# Reading a nanobody's interface with a chorismate mutase domain, one substitution at a time

Target, a chorismate mutase domain-containing protein from Rhizobium (possibly one domain of it): MGAIETELEMVERHVCRGEFIIAEQRSRIEQLSQQSFPIGEAEDLLRLFLEIQRQHVAHRDRLIRKSRS

Starting binder, a nanobody of 126 residues: EVQLVESGGGLVQPGGSLRLSCAASGRTSDIEDMAWFRQAPGQEREFVAGIEWKSGRTLYADSVRGRFTNSRDNSKNTLYLQMNSLRAEDTAVYYCAAIPWPLGDSMNIPRAWKYWGQGTLVTVSS

Structure prediction before any mutation:
Amino acid sequence: MGAIETELEMVERHVCRGEFIIAEQRSRIEQLSQQSFPIGEAEDLLRLFLEIQRQHVAHRDRLIRKSRS
Amino acid sequence: EVQLVESGGGLVQPGGSLRLSCAASGRTSDIEDMAWFRQAPGQEREFVAGIEWKSGRTLYADSVRGRFTNSRDNSKNTLYLQMNSLRAEDTAVYYCAAIPWPLGDSMNIPRAWKYWGQGTLVTVSS
């Protein structure tokens, strides 16, 4: 919390973090499926993560449009 | 590697007040959202209050709105829950949670949270 980070830099970090979280969740679903365990709850969580990520991406895109002026 | 330690629980009469603390340590710069949850015996973990680190935006469960106040001391990496006008139904173990990714309006979903404390017991009894 010591360095000054622009709002755009912050949101880009969150988008990058979200990509990693989503990849991990897809890997968990694959592992469950390979072991013939139910995947419905894991898929529901993935849908939630994708919606959260969509919001972060939209936030980044809004800031990019704002900075062009 | 974030560790969370709750404190401030205890026995209080209905109508009373308590202030809970959650001290964060470890890689605290990774924390983006924090929240309080609670769990009464035989029930699932229930969202109480959440806070977004950067904006200061708070979200409250309807059952505590107007009675509980969430706040954060940035210099101490500590989340507080001021609980006023306590009722018997507030009796529960209170847990602090943190995550290195903003959850937005999804703060109320326990499975989405990464780091948890061990809890502090609040008993409201006449």
């Amino acid at each position: 919390m010591g360095a000054i980070e622009t709002e755009l830099e912050m949101v880009e970090r969150h988008v990058c973090r979200g990509e990693f979280i989503i990849a991990e969740q897809r890997s968990r679903i694959e592992q469950l499926s390979q072991q013939s365990f139910p995947i419905g709850e894991a898929e529901d969580l993935l849908r939630l993560f994708l919606e959260i990520q969509r919001q972060h991406v939209a936030h980044r895109d809004r800031l990019i449009r704002k900075s062009r002026s | 590697e974030v560790q969370l330690v709750e404190s401030g629980g205890g026995l209080v009469q209905p109508g009373g007040s308590l202030r809970l603390s959650c001290a964060a340590s470890g890689r605290t710069s990774d924390i983006e959202d924090m929240a309080w949850f609670r769990q009464a015996p035989g029930q699932e973990r229930e969202f109480v209050a959440g806070i977004e680190w950067k904006s200061g935006r708070t979200l409250y469960a309807d059952s505590v709105r107007g009675r509980f106040t969430n706040s954060r001391d940035n210099s101490k990496n500590t989340l507080y829950l001021q609980m006023n006008s306590l009722r018997a139904e507030d009796t529960a173990v209170y847990y602090c949670a943190a995550i290195p990714w903003p959850l937005g309006d999804s703060m109320n979903i326990p499975r989405a949270w990464k780091y948890w404390g061990q809890g502090t017991l609040v008993t409201v009894s006449s």

Residues are numbered sequentially along each chain as shown, so the nanobody numbers will not match standard antibody schemes.

The site on the target is a helical surface of mixed character. Arg13, His14 and Arg17 give it a positively charged side, Leu45, Leu48, Phe49 and Ile52 give it a greasy one, and Gly18, Ile21, Gln53 and His56 fill in around them. Asp44 adds a negative charge near the leucines.

The starting nanobody meets this surface mostly with its third loop, CDR3. Trp101 reaches into the middle, touching target residues from His14 to His56, and its side chain hydrogen-bonds to the backbone of His14. Pro100 and Pro102 flank it, each making a backbone hydrogen bond, to target Arg17 and His56 respectively. Ser106 and Ile109 rest on target Leu48, and Arg111 forms a salt bridge with target Glu41. From CDR1, Glu32 pairs with target Arg13 and hydrogen-bonds to His14.

Everything here, structures and outcomes alike, is computed by structure prediction; nothing has been measured at the bench.

Each step is compared with the baseline, the best design so far. A substitution is carried forward only if it raises the predicted affinity.

## Step 1: tryptophan 53 to methionine

Problem: Trp53, in CDR2, is a large aromatic side chain with no steady contact to the target. Does replacing it with the slimmer, flexible methionine matter?

Solution: Predicted affinity is about level, and the baseline stays as it was. Met53 finds no steady contact either. Next door, binder Lys54 gains a modelled salt bridge with target Glu5, but this brings no visible benefit. Position 53 is probably too marginal for the swap to count.

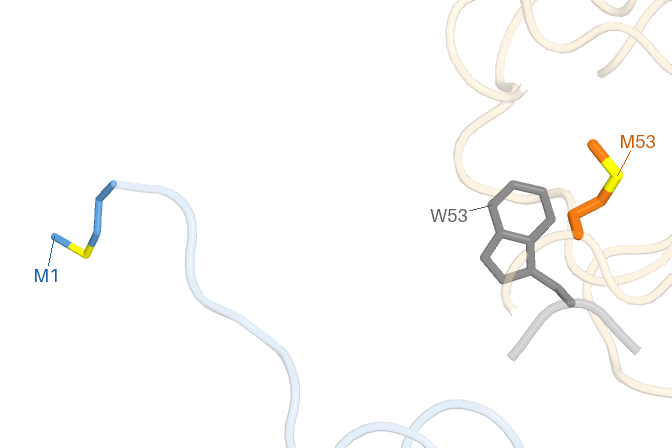
Tryptophan 53 to methionine, with the old side chain in gray, the new one in orange and the target's Met1 in blue. Each close-up shows one of several predicted models, with close polar atoms joined by dashes; the discussion ignores those that don't recur across predictions.

## Step 2: serine 106 to threonine, arginine 111 to lysine

Problem: Both residues are in CDR3. Ser106 rests on target Leu48, while Arg111 holds a salt bridge with target Glu41. Threonine adds a methyl group and lysine keeps the positive charge. Do such conservative substitutions preserve binding?

Solution: This pair has lower predicted affinity, so neither substitution is kept. The model does not place the new side chains reliably, leaving no contacts to interpret. Similar chemistry was not enough here, but the result cannot be assigned to one position.

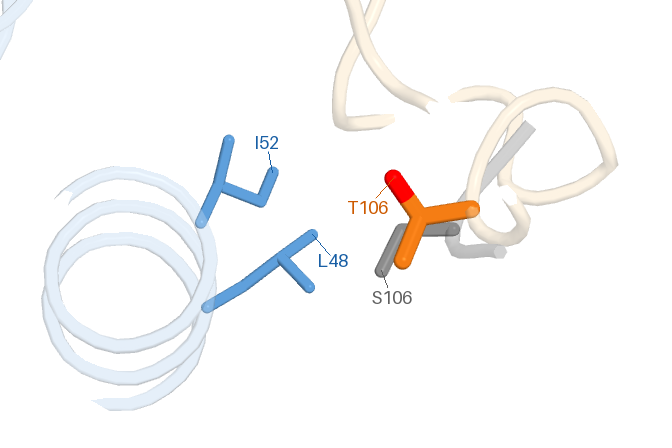
Serine 106 to threonine, beside the target's Leu48 and Ile52.

## Step 3: tryptophan 101 to asparagine, serine 106 to tyrosine

Problem: Trp101 is the broad central contact, and Ser106 a small one against target Leu48. This step shrinks the first to a polar side chain and enlarges the second to an aromatic one. Can bulk at 106 stand in for bulk at 101?

Solution: The two designs come out about even in predicted affinity, and the baseline is unchanged. Asn101 keeps the hydrogen bond to the backbone of target His14 but otherwise touches only His14 and Ile21. Tyr106 spreads over target Leu48, Glu51 and Ile52. The larger aromatic ring may offset some of the lost tryptophan contact, though the pair cannot prove it.

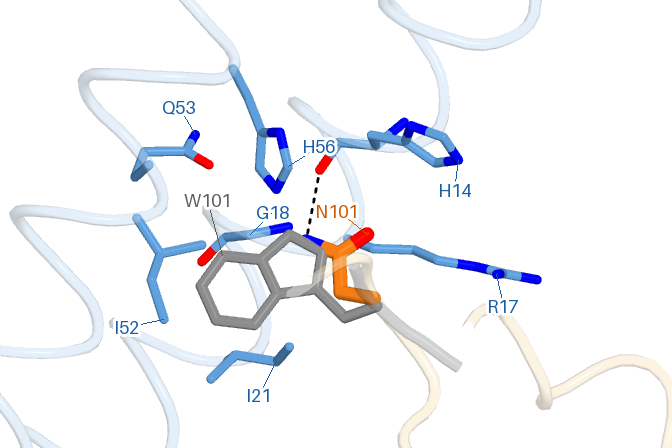
Tryptophan 101 to asparagine, among the target's His14, Arg17, Gly18, Ile21, Ile52, Gln53 and His56.

## Step 4: lysine 54 to methionine

Problem: Lys54 sits in CDR2 without a steady target contact. Does its positive charge do anything that neutral methionine would not?

Solution: Again there is no clear change in predicted affinity, and lysine remains. Met54 makes no steady contact, while Trp101 gains a hydrogen bond to target His56. The charge at 54 seems to contribute little in this version of the design.

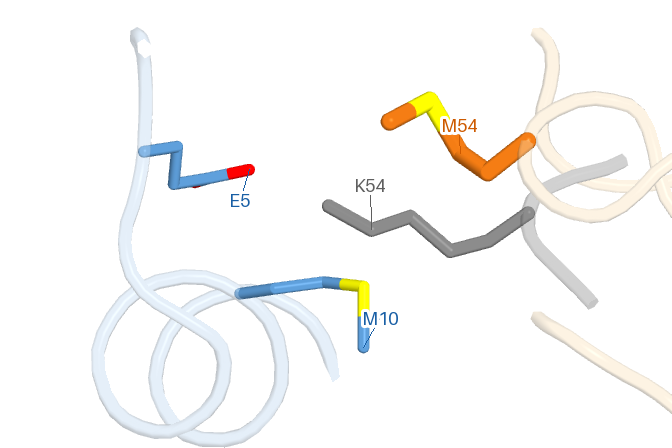
Lysine 54 to methionine, near the target's Glu5 and Met10.

## Step 5: isoleucine 109 to aspartate, alanine 112 to leucine

Problem: Ile109 rests on target Leu48, and nearby Ala112 only grazes Leu45, Leu48 and Phe49. Both are in CDR3. The step puts a charge where there was a greasy side chain, and a larger greasy side chain where there was a small one. What does that exchange do?

Solution: Predicted affinity is much higher, and both substitutions enter the baseline. Leu112 now lies against target Leu48, Phe49 and Ile52, whereas Asp109 has only slight contact with Leu48. Leucine's greater hydrophobic surface probably suits this patch, but the pair does not show how much each change contributes.

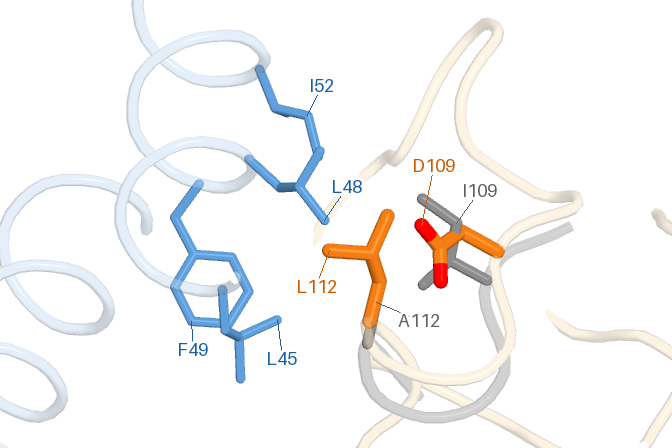
Isoleucine 109 to aspartate and alanine 112 to leucine, facing the target's Leu45, Leu48, Phe49 and Ile52.

## Step 6: glutamate 32 to tyrosine, tryptophan 101 to leucine

Problem: In the baseline, Glu32 of CDR1 forms a salt bridge with target Arg13 and a hydrogen bond to His14, and Trp101 still fills the centre. Can an uncharged aromatic residue and a smaller greasy one take over?

Solution: Predicted affinity is much lower, and the baseline holds. The nanobody shifts on the target. Tyr32 hydrogen-bonds to Arg13 and touches Arg17, while Leu101 reaches only Phe49 and Ile52. Binder Glu52 takes up a salt bridge with Arg13, but Ser106 loses its contact with Ile52, and Leu112 loses Phe49 and Ile52. Lost charge at 32 and lost bulk at 101 are both plausible causes.

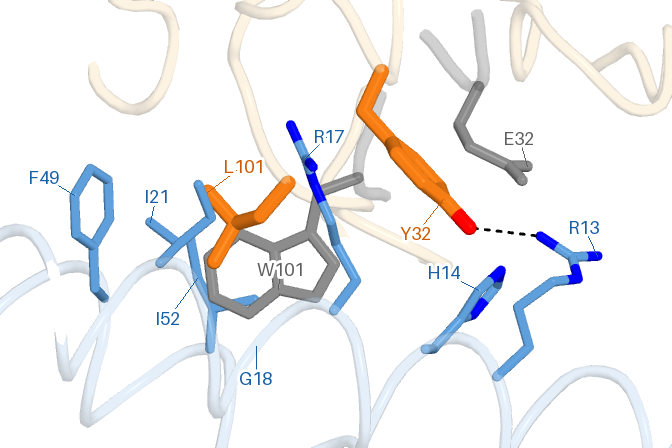
Glutamate 32 to tyrosine and tryptophan 101 to leucine, with the target's Arg13, His14, Arg17, Gly18, Ile21, Phe49 and Ile52.

## Step 7: tryptophan 101 to asparagine, arginine 111 to asparagine

Problem: Trp101 keeps its wide set of contacts. Arg111, which no longer shows its salt bridge with Glu41 in the current baseline, only skirts target Asp44, Leu45 and Leu48. What happens when both become the smaller, neutral asparagine?

Solution: The prediction drops sharply, to much lower affinity, and neither change is kept. The pose shifts again: Asn101 touches Ile21, Phe49 and Ile52 but loses its hydrogen bond to the His14 backbone, and Glu32 loses its links to Arg13 and His14. Asparagine's smaller size may leave the centre underfilled, although the change at 111 could also contribute.

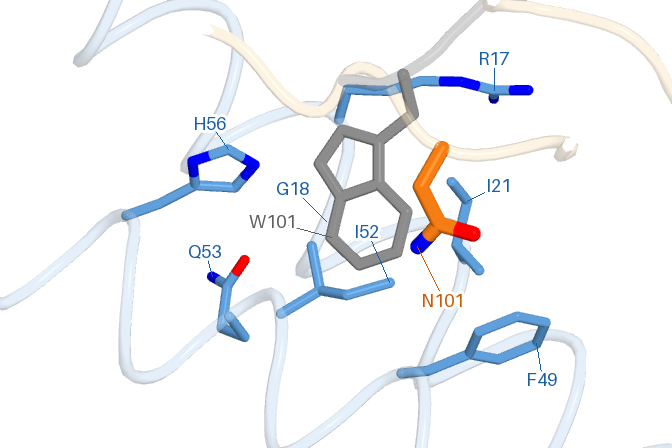
Tryptophan 101 to asparagine, with the target's Arg17, Gly18, Ile21, Phe49, Ile52, Gln53 and His56.

## Step 8: lysine 54 to aspartate, serine 106 to arginine

Problem: Lys54 now lies close to target Arg13, a meeting of like charges. Ser106 sits against target Ile52, with acidic Glu51 nearby. Do charges chosen to be opposite to their neighbours help?

Solution: Predicted affinity is lower, so the baseline stands. Yet both expected salt bridges appear in the model, Asp54 with Arg13 and Arg106 with Glu51, and Arg106 still touches Ile52. The contacts do not explain the loss. An added salt bridge is evidently no guarantee of a better prediction.

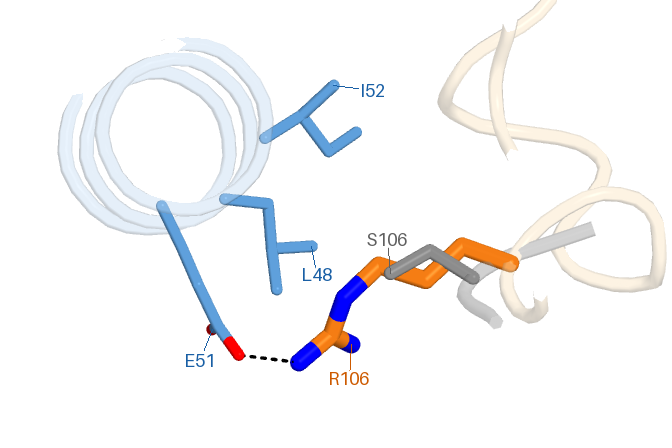
Serine 106 to arginine, near the target's Leu48, Glu51 and Ile52.

## Step 9: proline 102 to histidine

Problem: Pro102, in CDR3, touches target His14 and His56 and makes a backbone hydrogen bond to His56. Can a polar aromatic ring do the job of this rigid, compact residue?

Solution: Yes, by this prediction: affinity is higher, and His102 joins the baseline. It retains the contacts proline had, including the backbone hydrogen bond. The differences appear in CDR1, where Asp30 gains a salt bridge and a backbone hydrogen bond to target Arg17. Glu32 now reaches Arg17 as well, while giving up its hydrogen bond to His14. More opposite charge around Arg17 may explain the gain, but how residue 102 brings it about is unclear.

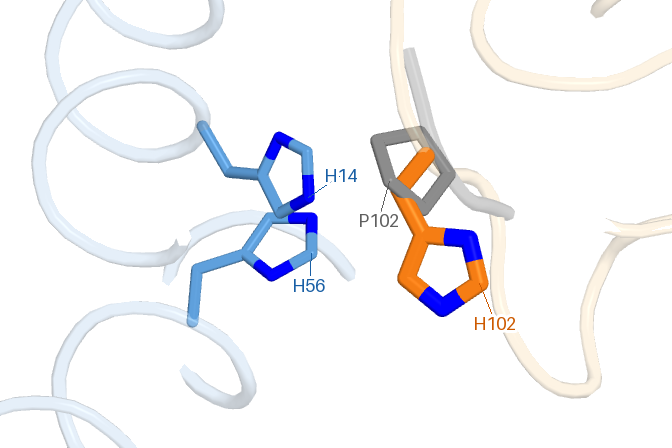
Proline 102 to histidine, between the target's His14 and His56.

## Step 10: lysine 54 to arginine, leucine 112 to isoleucine

Problem: Lys54 remains close to target Arg13, and Leu112 covers Leu48, Phe49 and Ile52. Arginine keeps the charge at 54, and isoleucine keeps the greasy character at 112 in a different shape. Is the same class of side chain enough?

Solution: The pair has lower predicted affinity and is dropped. Arg54 lies near both Arg13 and Arg17, and Ile112 keeps only Leu48, though Asp109 now touches that leucine too. Added like-charge crowding and reduced greasy contact could each be responsible.

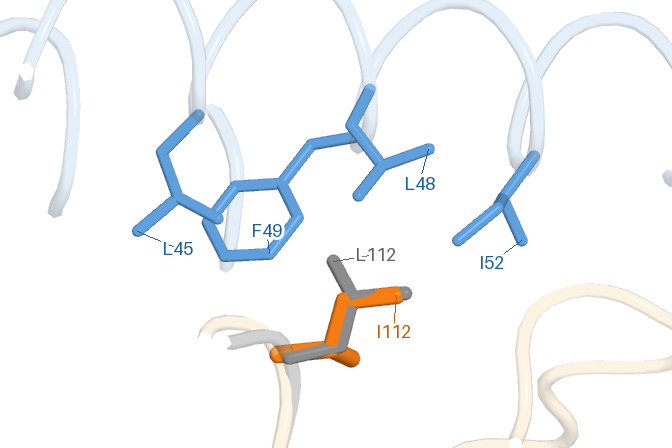
Leucine 112 to isoleucine, against the target's Leu45, Leu48, Phe49 and Ile52.

## Step 11: glutamate 32 to aspartate

Problem: Glu32 now forms salt bridges with both target Arg13 and Arg17 and touches His14. Aspartate carries the same charge on a side chain one carbon shorter. Does length matter?

Solution: It appears to matter a great deal: predicted affinity is much lower, and glutamate stays. Asp32 keeps the salt bridge with Arg13 and hydrogen-bonds to His14, but loses Arg17. The shorter side chain probably cannot serve both arginines.

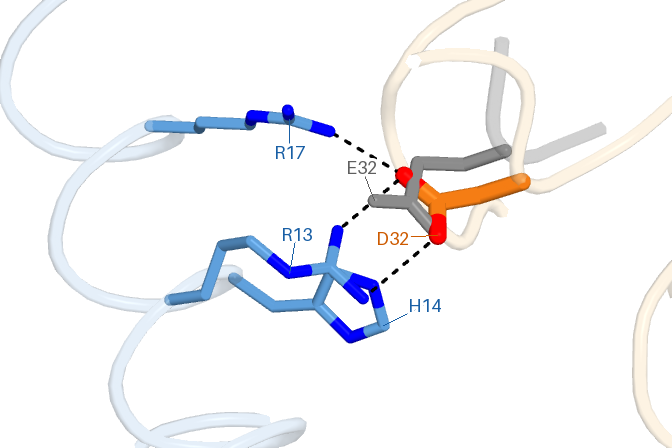
Glutamate 32 to aspartate, facing the target's Arg13, His14 and Arg17.

## Step 12: aspartate 30 to glycine, histidine 102 to leucine

Problem: Asp30 meets target Arg17 through a salt bridge and a backbone hydrogen bond. His102 touches His14 and His56, with its own backbone hydrogen bond to His56. What remains if one loses its side chain and the other its polarity?

Solution: The outcome is a much lower predicted affinity, and the baseline is retained. Both backbone hydrogen bonds survive, but the Asp30 salt bridge goes, Leu102 no longer touches the His56 side of the site beyond that bond, and Trp101 loses contact with Arg17. Lost charge at 30 or lost polarity at 102 may be to blame; the pair leaves this open.

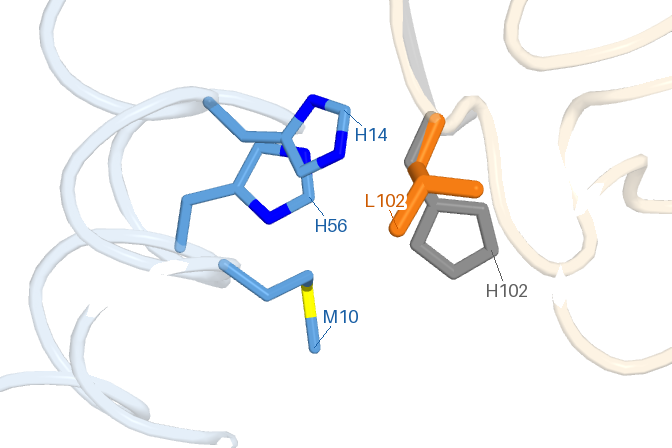
Histidine 102 to leucine, near the target's Met10, His14 and His56.

## Step 13: aspartate 30 to tyrosine

Problem: Asp30 has the same two links to target Arg17. Tyrosine removes the charge but, unlike glycine, supplies a large side chain. Is the salt bridge essential?

Solution: Apparently not, since predicted affinity barely moves; the baseline keeps aspartate. Tyr30 retains the backbone hydrogen bond to Arg17 without the salt bridge. The charge at 30 therefore looks dispensable by itself, perhaps because Glu32 still pairs with Arg17.

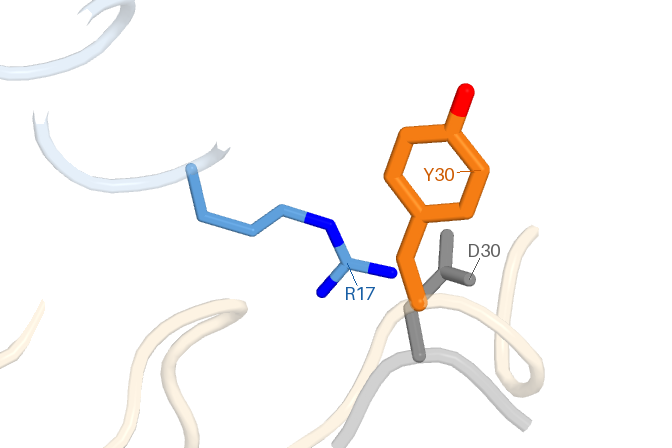
Aspartate 30 to tyrosine, beside the target's Arg17.

## Step 14: glutamate 32 to glutamine

Problem: Glu32 bridges target Arg13 and Arg17 and touches His14. Glutamine is nearly the same size but neutral. Is it shape or charge that counts?

Solution: Predicted affinity is much lower, and glutamate is kept. Gln32 holds no steady contact. Around it, Asp30 loses its backbone hydrogen bond to Arg17, and Trp101 loses contact with His14. With size almost unchanged, the missing negative charge is the likely reason.

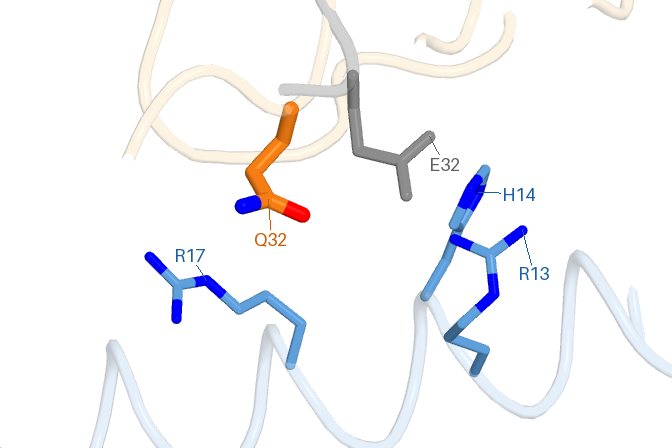
Glutamate 32 to glutamine, facing the target's Arg13, His14 and Arg17.

## Step 15: aspartate 109 to glycine

Problem: Asp109 has only a slight contact with target Leu48. If it does so little at the surface, can its side chain be removed?

Solution: Predicted affinity is much lower, and aspartate remains. The model gives no dependable placement for Gly109, so the contacts cannot explain the drop. Glycine removes the charge and makes the backbone more flexible, and either might unsettle the loop.

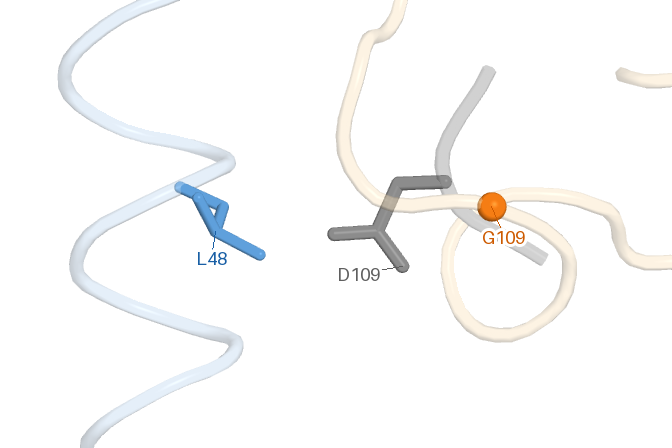
Aspartate 109 to glycine, laid onto the earlier design's pose near the target's Leu48.

## Step 16: proline 100 to glutamine

Problem: Pro100, early in CDR3, now has only a slight contact with target Arg17. Does a longer, polar side chain improve on it?

Solution: Predicted affinity stays about the same, and proline is kept. Gln100 has the same slight contact with Arg17, which fits the lack of change.

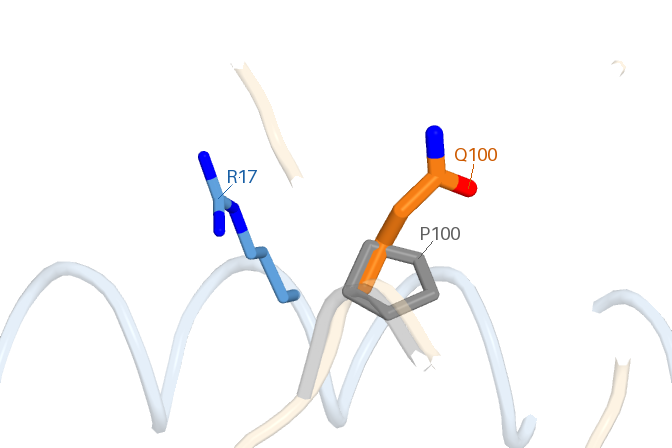
Proline 100 to glutamine, next to the target's Arg17.

## The final design

The best design is the baseline from step 9, carrying histidine 102, aspartate 109 and leucine 112. Its predicted affinity is much higher than the starting nanobody's, and the model is confident about its interface.

Final binder: EVQLVESGGGLVQPGGSLRLSCAASGRTSDIEDMAWFRQAPGQEREFVAGIEWKSGRTLYADSVRGRFTNSRDNSKNTLYLQMNSLRAEDTAVYYCAAIPWHLGDSMNDPRLWKYWGQGTLVTVSS

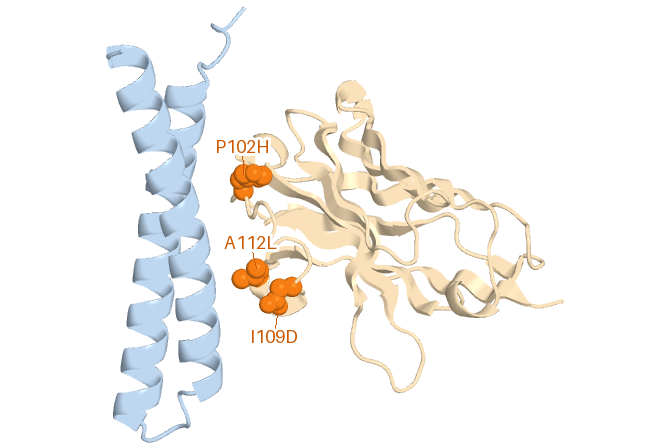
The whole final complex, with the target in pale blue, the binder in pale orange and the side chains that differ from the start as orange spheres.

## What this target wants from a binder

The predictions favor a negative charge of the right length facing Arg13 and Arg17. Glutamate at binder position 32 is the clearest case: shortening it or neutralizing it, each alone, cost a great deal. Asp30 adds a second link to Arg17, but tyrosine there did about as well.

In the centre, they favor keeping a broad aromatic at 101. Every replacement came with another change, and asparagine held level once, when tyrosine arrived at 106, so this is a strong suggestion rather than an isolated result. At 102, histidine was favored over proline; leucine did poorly, but only alongside glycine at 30.

Against Leu48, Phe49 and Ile52, a leucine at 112 looks well suited, though it too was only tested in pairs. Aspartate at 109 is worth keeping over glycine, even though its contacts do not show why.

Positions 53 and 100 tolerated the single substitutions tried, as did 54 when lysine became methionine. At 54 and 106, added charges formed salt bridges without improving the prediction. The things to avoid are losing the charge or reach of residue 32, trimming the central aromatic without compensation, and judging a residue only by the contacts it makes.